Shaping a nanobody against molybdopterin converting factor subunit 1

The target is molybdopterin converting factor subunit 1 from Alteromonadaceae: MLKVLFFGQIRERLATDQLSLDIAQLPTPLTVKALCEYLASKGEQWRELITTHSCLIAVNQTMANLDTPINGHDEVAIFPPVTGG

The starting binder is a nanobody of 123 residues: QVQLQESGGGLVQAGGSLRLSCAASERSVSDYNIGWFRQAPGREREFLAQILAEGGFKYYAESVKDRTTISRDNAKNTVYLEMNNLNADDTGIYFCAATGESFTDKESDYAYWGQGTQVTVSS

In silico complex, binder last:
């Protein structure tokens, strides 16, 4: 099972701190981009909060890019974008 | 406010490694996201790596991520930067800095800076 963790405003607004996803039911090939698009498809609030241009994504505790492959035992953390700046 | 002091710089042989320390005082290093930057003469400061207070999440600049490790030792109130396979382009002043912002490579997001430590890579 792929574990997806949510932080900051994403966690609070979705009222969800994590999901466990069966990789067999996810897009192939599974990348950070593909996962974000899948999550955004869950509803309008998800689409608002999770976009490939705004969210910061770590795979196994290290910041990743959109092309990073995701495996079924990975841990993916999703953070809101840097504010201000 | 947190005070930061870098150490571990000096002369290093090309192909060698460095291990820099960023010691925090007045406040705990675990309260901040800590970044490392470097500046070669006549160049802008370049982001190298950040370690987050929360969860120890790490962010590396693409140009150095294959040879760089950032870590934290809360008992020593210190953040470390290790970099392998050094070359002349790695010569410069290395700075650590503290921010409340996650996953940022922008020096303007960092509020507290150390004085820097010189690293010189020789052949």

Every structure and binding effect described here is computed, and none is measured. Residues are numbered sequentially along each chain, without an antibody numbering scheme.

The site is a largely hydrophobic patch on the target's strands, including Phe7, Leu56, Ala58, Ala77 and Phe79, beside a loop carrying Gln61, Thr62 and Met63. The nanobody starts out meeting it with two binding loops, CDR2 (Glu54, Gly55, Phe57, Lys58 and Tyr59) and CDR3 (Phe103), along with framework Tyr60.

We begin with p.Phe103Asn, which is thought to leave the binder less able to bind the target. The CDR3 phenylalanine rests on target Leu56, Met63 and Phe79. With asparagine, the complex cannot be modelled reliably. A small polar amide is probably a poor partner for three greasy side chains.

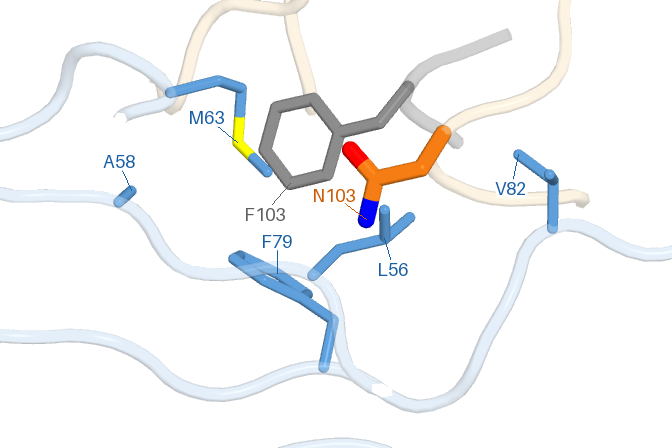
The p.Phe103Asn replacement near target Leu56, Met63 and Phe79, with the old side chain gray, the new one orange and target residues blue. These views use one predicted model apiece and draw its polar contacts as dashes; the text counts only contacts that most of the models share.

Next, p.Thr104Pro likely makes a looser binder than the starting design. The threonine only grazes target Val82, yet the variant has no dependable placement. Proline restricts the backbone and removes its amide hydrogen, so it may distort CDR3.

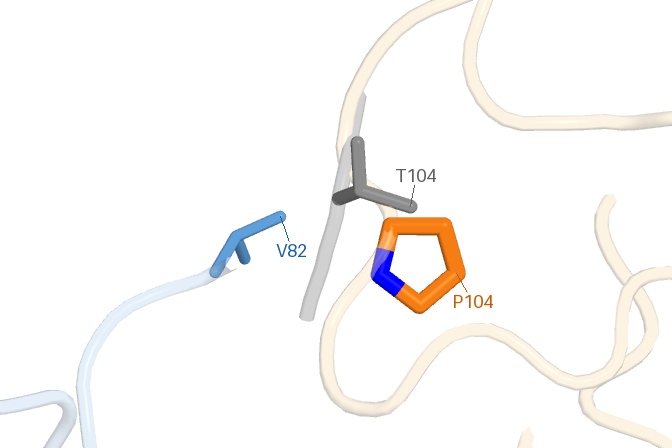
The p.Thr104Pro variant, overlaid on the earlier pose beside target Val82.

For p.Leu52Glu with p.Gly55Leu, the binding outlook is likely negative. Binder Leu52 lies at the edge of target Phe79, and binder Gly55 makes a backbone hydrogen bond to target Gln61. No trustworthy arrangement emerges for the variant. Either a charge beside the ring or bulk in place of glycine could be responsible.

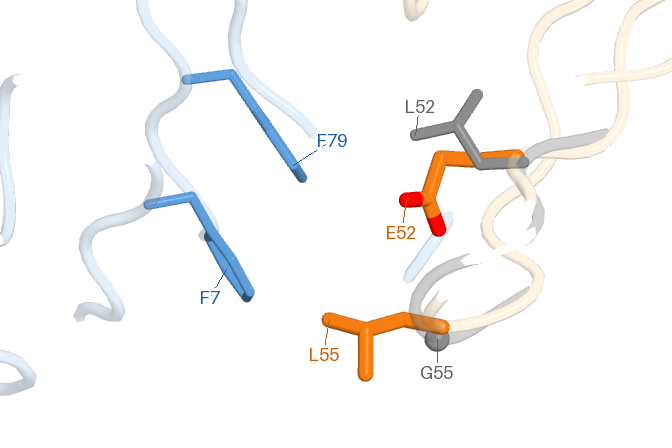
The p.Leu52Glu and p.Gly55Leu replacements, overlaid on the earlier pose near target Phe7 and Phe79.

I'd call the next pair, p.Ser102Tyr with p.Asp109Asn, a predicted winner for binding. Binder Ser102 scarcely reaches target Leu56 and Val82, whereas tyrosine lies against target Phe79 and Pro80, both good partners for an aromatic ring. Position 109 stays peripheral. Binder Leu52 also settles onto target Phe79 and binder Glu101 gains hydrogen bonds to target Thr83, while binder Tyr60 leaves target Thr62. Tyrosine offers a plausible explanation, but this step does not separate the two replacements. Both enter the running best.

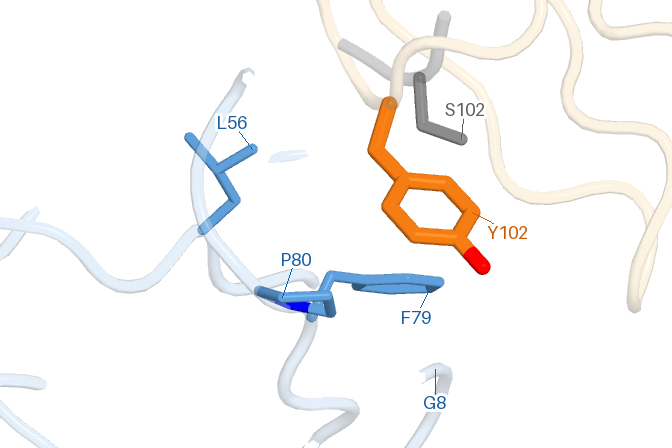
The p.Ser102Tyr replacement with target Gly8, Leu56, Phe79 and Pro80.

The form combining p.Gly55Asn and p.Phe57Leu is predicted to perform far worse than the running best. Binder Phe57 spans target Phe7, Ala58, Gln61, Ala77 and Phe79, and the glycine backbone bonds to target Gln61. The variant cannot be placed with confidence. Leucine may cover too little surface, or the loop may need glycine's flexibility.

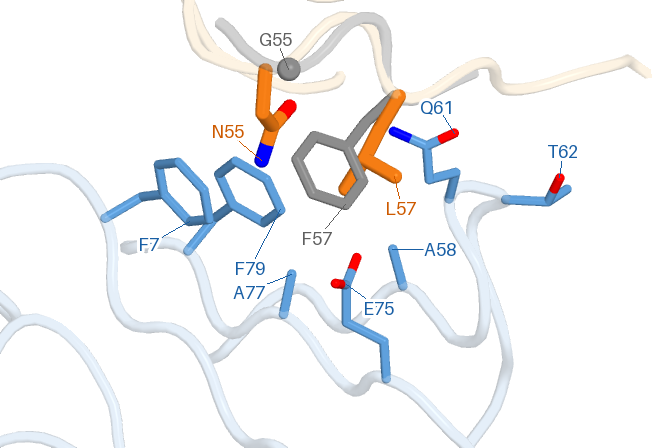
The p.Gly55Asn and p.Phe57Leu replacements, overlaid on the earlier pose near target Phe7, Gln61 and Phe79.

The p.Phe103Ile variant is thought to be better able to bind the target. Isoleucine keeps the contacts with target Leu56, Met63 and Phe79, though not the ring's contact with Ala58. CDR2 adjusts too: its Gly55 and Lys58 lose backbone hydrogen bonds to the target loop, while its Glu54 bonds to the backbone of target Gly8. Binder Phe57 and Tyr59 gain target Leu5 and Thr62, respectively. A compact, branched side chain may let both loops sit more comfortably. Ile103 is carried forward.

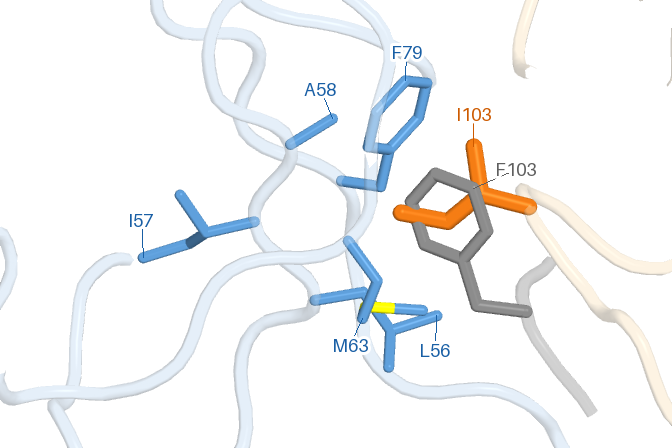
The p.Phe103Ile replacement among target Leu56, Ile57, Ala58, Met63 and Phe79.

At the same position, p.Ile103Thr likely makes a much looser binder. Threonine touches target Val82 instead of Leu56, Met63 and Phe79. The nanobody shifts, and its Glu54 loses the bond to target Gly8. Threonine branches as isoleucine does, but is presumably too short and polar for this patch.

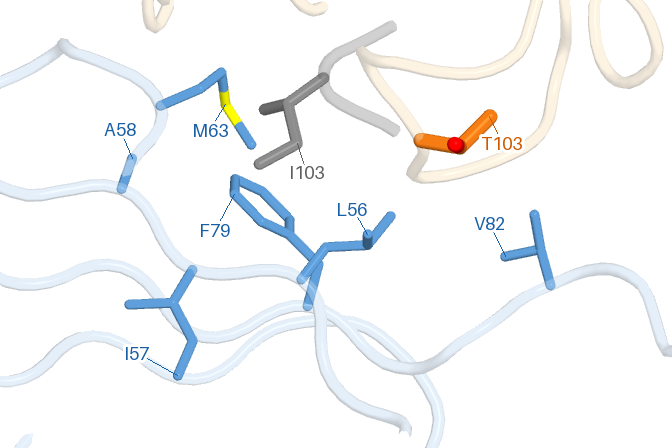
The p.Ile103Thr replacement with target Leu56, Met63, Phe79 and Val82.

For p.Tyr102Glu with p.Ile103Phe, the predicted binding outlook is strongly negative. Glutamate keeps target Phe79 but loses Pro80, putting a charge against a nonpolar surface, while phenylalanine meets the same residues as isoleucine. The binder moves, regaining the backbone hydrogen bonds of its Gly55 and Lys58 and losing that of its Glu54. Recovering hydrogen bonds, then, need not improve a design.

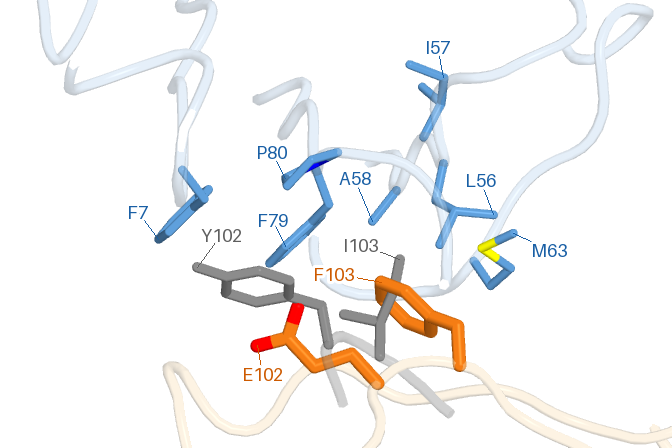
The p.Tyr102Glu and p.Ile103Phe replacements near target Leu56, Met63, Phe79 and Pro80.

I'd call p.Tyr59Leu a predicted winner by a wide margin. Both side chains lie on target Thr62 and Met63, so the contact changes are elsewhere. Binder Ile103 gains target Ala58 and binder Asp105 gains target Met63, while binder Phe57 and Lys65 release target Leu5 and Thr62, respectively. The smaller leucine remains hydrophobic and may let CDR3 settle closer. Leu59 joins the running best.

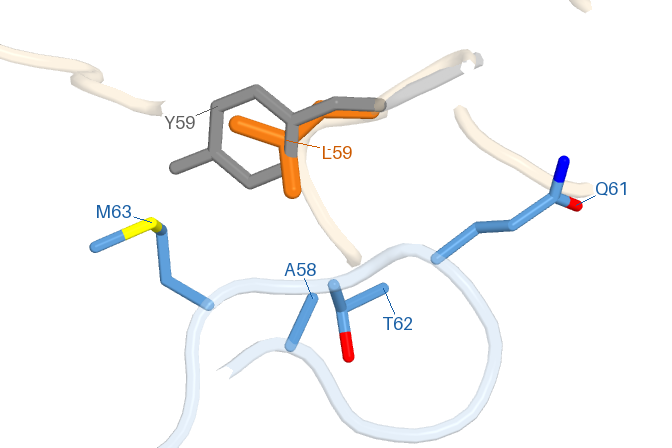
The p.Tyr59Leu replacement beside target Ala58, Gln61, Thr62 and Met63.

With p.Leu52Phe and p.Ile103Leu, the binder is expected to perform far worse than the running best. Position 52 still meets target Phe79, and leucine at 103 keeps all of isoleucine's partners except target Ala58. Extra bulk at one position or altered branching at the other may spoil the fit, but the contacts say little about so large a drop.

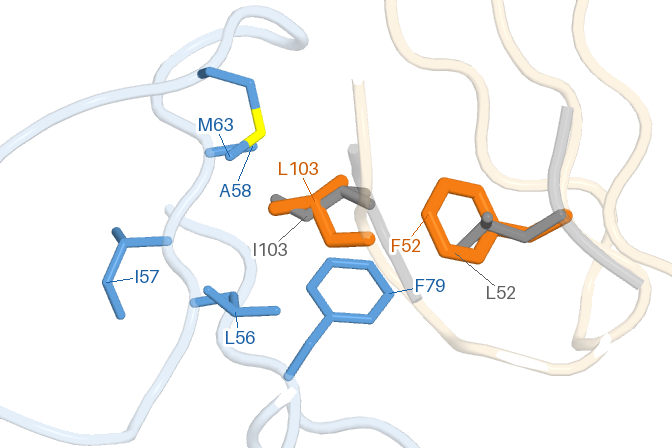
The p.Leu52Phe and p.Ile103Leu replacements with target Leu56, Ala58, Met63 and Phe79.

Taken alone, p.Ile103Phe is thought to leave the binder far less able to bind. Both residues touch target Leu56, Ile57, Ala58, Met63 and Phe79. Among other adjustments, however, binder Phe57 trades target Ala58 and Gln61 for Leu5, and binder Tyr60 stops resting on target Gln61. The larger ring may be accommodated at CDR2's expense.

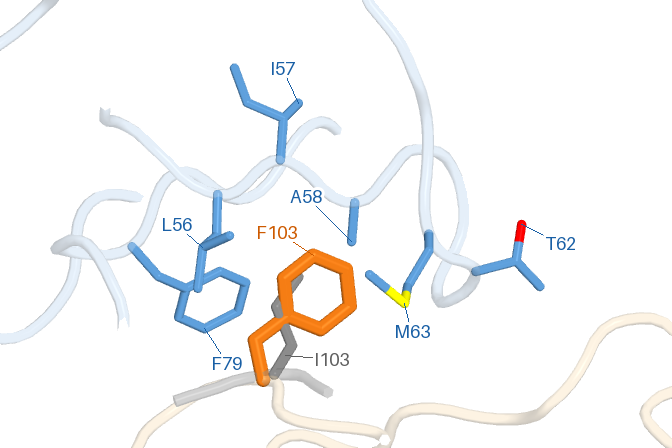
The p.Ile103Phe replacement among target Leu56, Ala58, Thr62, Met63 and Phe79.

The p.Ile103Val replacement likely gives a much looser binder than the running best. Valine is just one carbon smaller, yet retains only target Phe79. Binder Phe57 again loses target Ala58 and Gln61. Isoleucine's extra reach appears to matter.

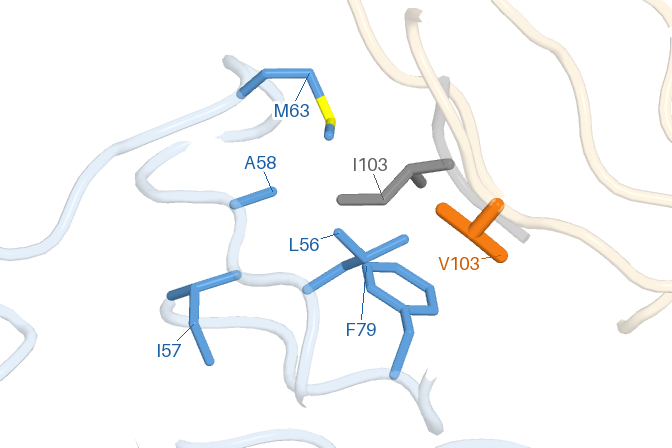
The p.Ile103Val replacement near target Leu56, Ile57, Ala58, Met63 and Phe79.

For p.Leu52Tyr with p.Thr104Ile, the binding outlook is likely very negative. Binder Leu52 leans on target Phe79, and binder Thr104 merely brushes target Met63. The variant's placement is uncertain. Tyrosine could crowd the interface, or isoleucine could disturb CDR3, and we cannot tell which.

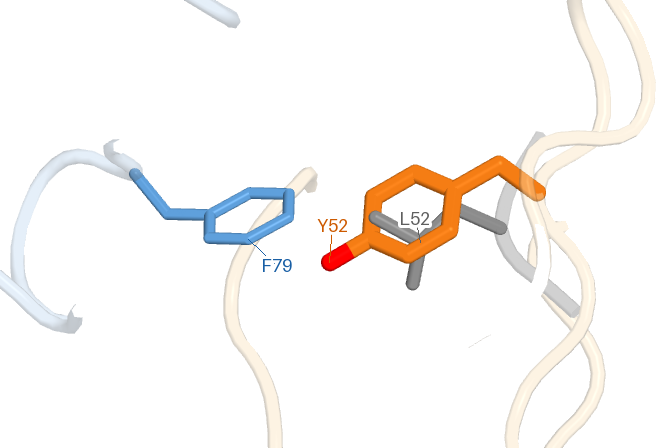
The p.Leu52Tyr replacement beside target Phe79.

I'd call p.Leu59Gln a heavy loser for predicted binding. Leucine covers target Thr62 and Met63, whereas glutamine yields no convincing complex. Since the two are of broadly similar size, the likely problem is a polar amide against the methionine.

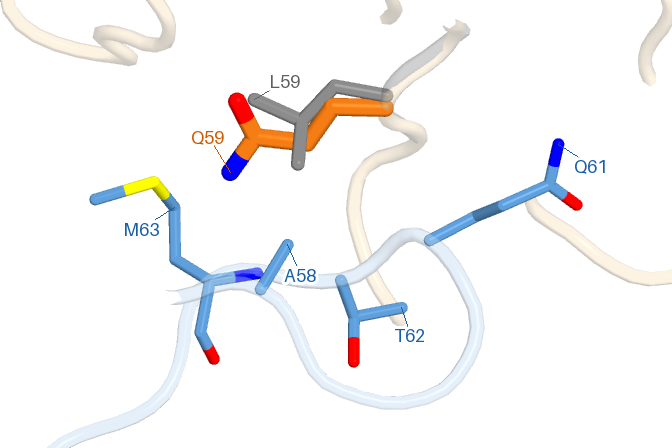
The p.Leu59Gln variant, overlaid on the earlier pose near target Gln61, Thr62 and Met63.

The p.Ile103Pro form is modelled as performing far worse than the running best. Of isoleucine's partners, proline keeps only target Phe79. The binder changes position, and its Glu54 loses target Gly8, although its Tyr60 gains a backbone hydrogen bond with target Met63. Proline probably both lacks reach and constrains the loop.

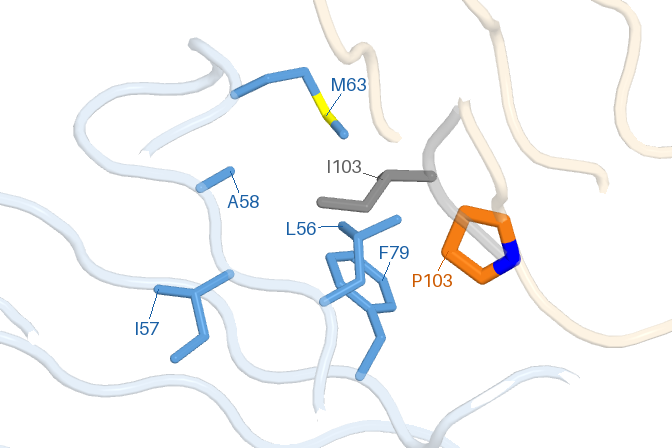
The p.Ile103Pro replacement with target Leu56, Ala58, Met63 and Phe79.

The p.Tyr102Val variant is thought to be less able to bind the target. Valine touches target Val82 in place of Phe79 and Pro80, and neighbouring binder Ile103 loses target Ile57 and Ala58. This suggests that tyrosine both supplies its own contact surface and helps seat its neighbour.

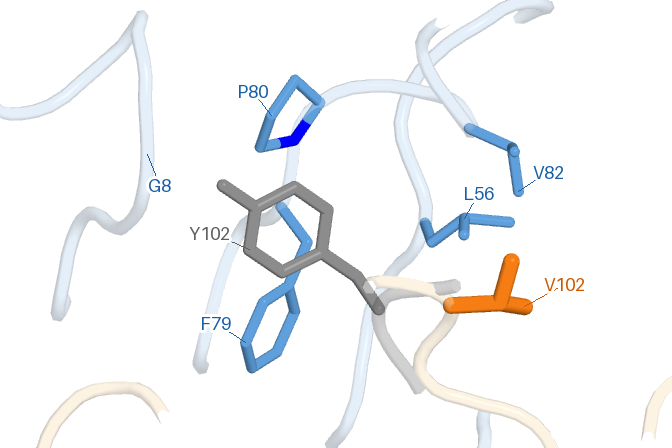
The p.Tyr102Val replacement near target Phe79, Pro80 and Val82.

Next, p.Ile103Met likely makes the binder far looser. Methionine reaches the same target residues as isoleucine, and binder Glu101 even gains hydrogen bonds to target Thr83, so the contacts do not explain the result. One possibility is the cost of holding a flexible side chain still.

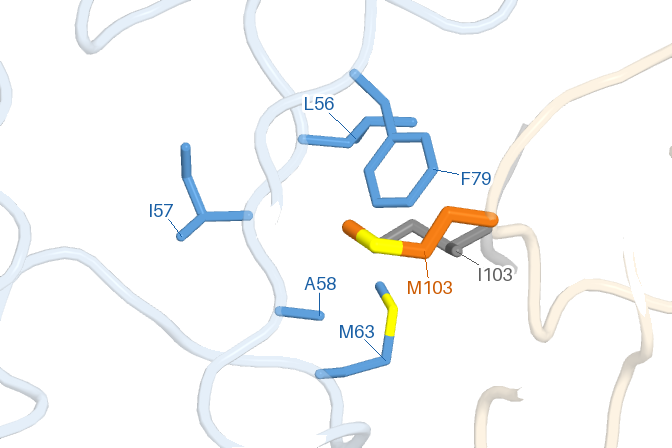
The p.Ile103Met replacement among target Leu56, Ile57, Ala58, Met63 and Phe79.

For p.Phe57Ser, the predicted binding outlook is sharply negative. The ring bridges target Phe7, Ala58, Gln61, Ala77 and Phe79, and without it no reliable bound structure emerges. The small target alanines probably leave a hollow that a ring can fill and serine cannot.

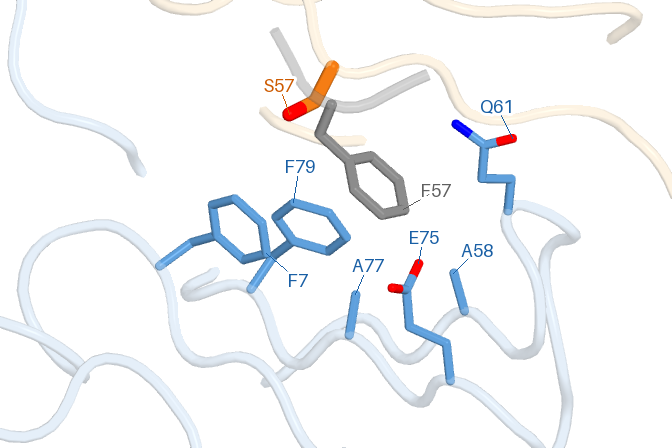
The p.Phe57Ser replacement with target Phe7, Ala58, Gln61, Ala77 and Phe79.

I'd call p.Leu52Met with p.Leu59Thr a predicted loser by a large margin. Methionine keeps target Phe79 and adds Phe7, but threonine exchanges target Thr62 and Met63 for Gln61. New CDR3 contacts with target Thr83 and Gly8 do not compensate. Losing leucine's cover of the target loop would agree with the glutamine result, though neither replacement is tested alone.

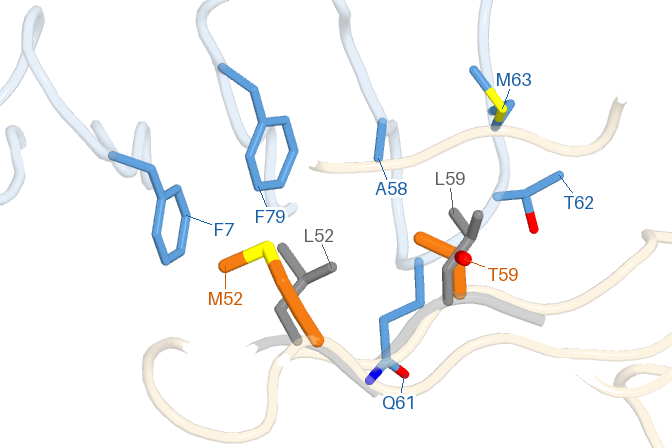
The p.Leu52Met and p.Leu59Thr replacements near target Phe7, Gln61, Thr62, Met63 and Phe79.

The overall best design carries p.Tyr59Leu, p.Ser102Tyr, p.Phe103Ile and p.Asp109Asn. It is predicted to bind far better than the start, and its interface is modelled with confidence.

Its sequence is: QVQLQESGGGLVQAGGSLRLSCAASERSVSDYNIGWFRQAPGREREFLAQILAEGGFKLYAESVKDRTTISRDNAKNTVYLEMNNLNADDTGIYFCAATGEYITDKESNYAYWGQGTQVTVSS

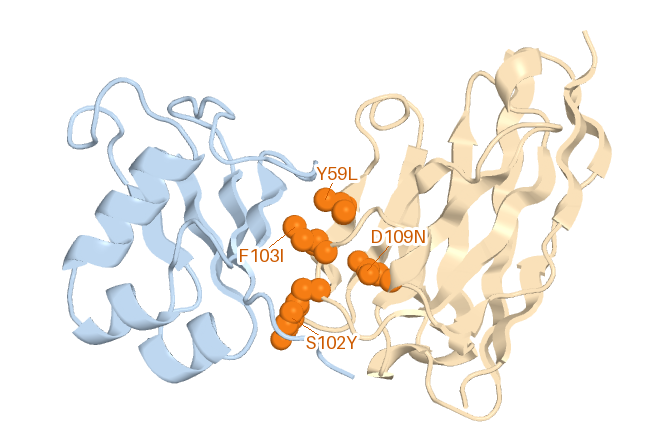
The whole final complex, with the target pale blue, the binder pale orange and side chains that differ from the start as orange spheres.

Against this target, the predictions favor closely fitted hydrophobic side chains at four binder positions. Position 57 suits phenylalanine, spread over target Phe7, Ala58, Ala77 and Phe79. Position 59 suits leucine, against target Thr62 and Met63. Position 102 suits tyrosine, on target Phe79 and Pro80. Position 103 suits isoleucine, between target Leu56, Met63 and Phe79, better than any alternative tried, even similar hydrophobic ones.

Around that core, the favored model keeps binder Leu52 on target Phe79 and binder Asp105 on target Met63. Binder Glu54 forms a salt bridge with target Arg11, and binder Glu54, Tyr60 and Lys65 hydrogen bond to the target backbone at Gly8, Gln61 and Asn60, respectively, although no step replaces these three binder residues. The predictions argue against small or polar substitutes in the core, proline at binder positions 103 and 104, and the bulkier starting rings at 59 and 103.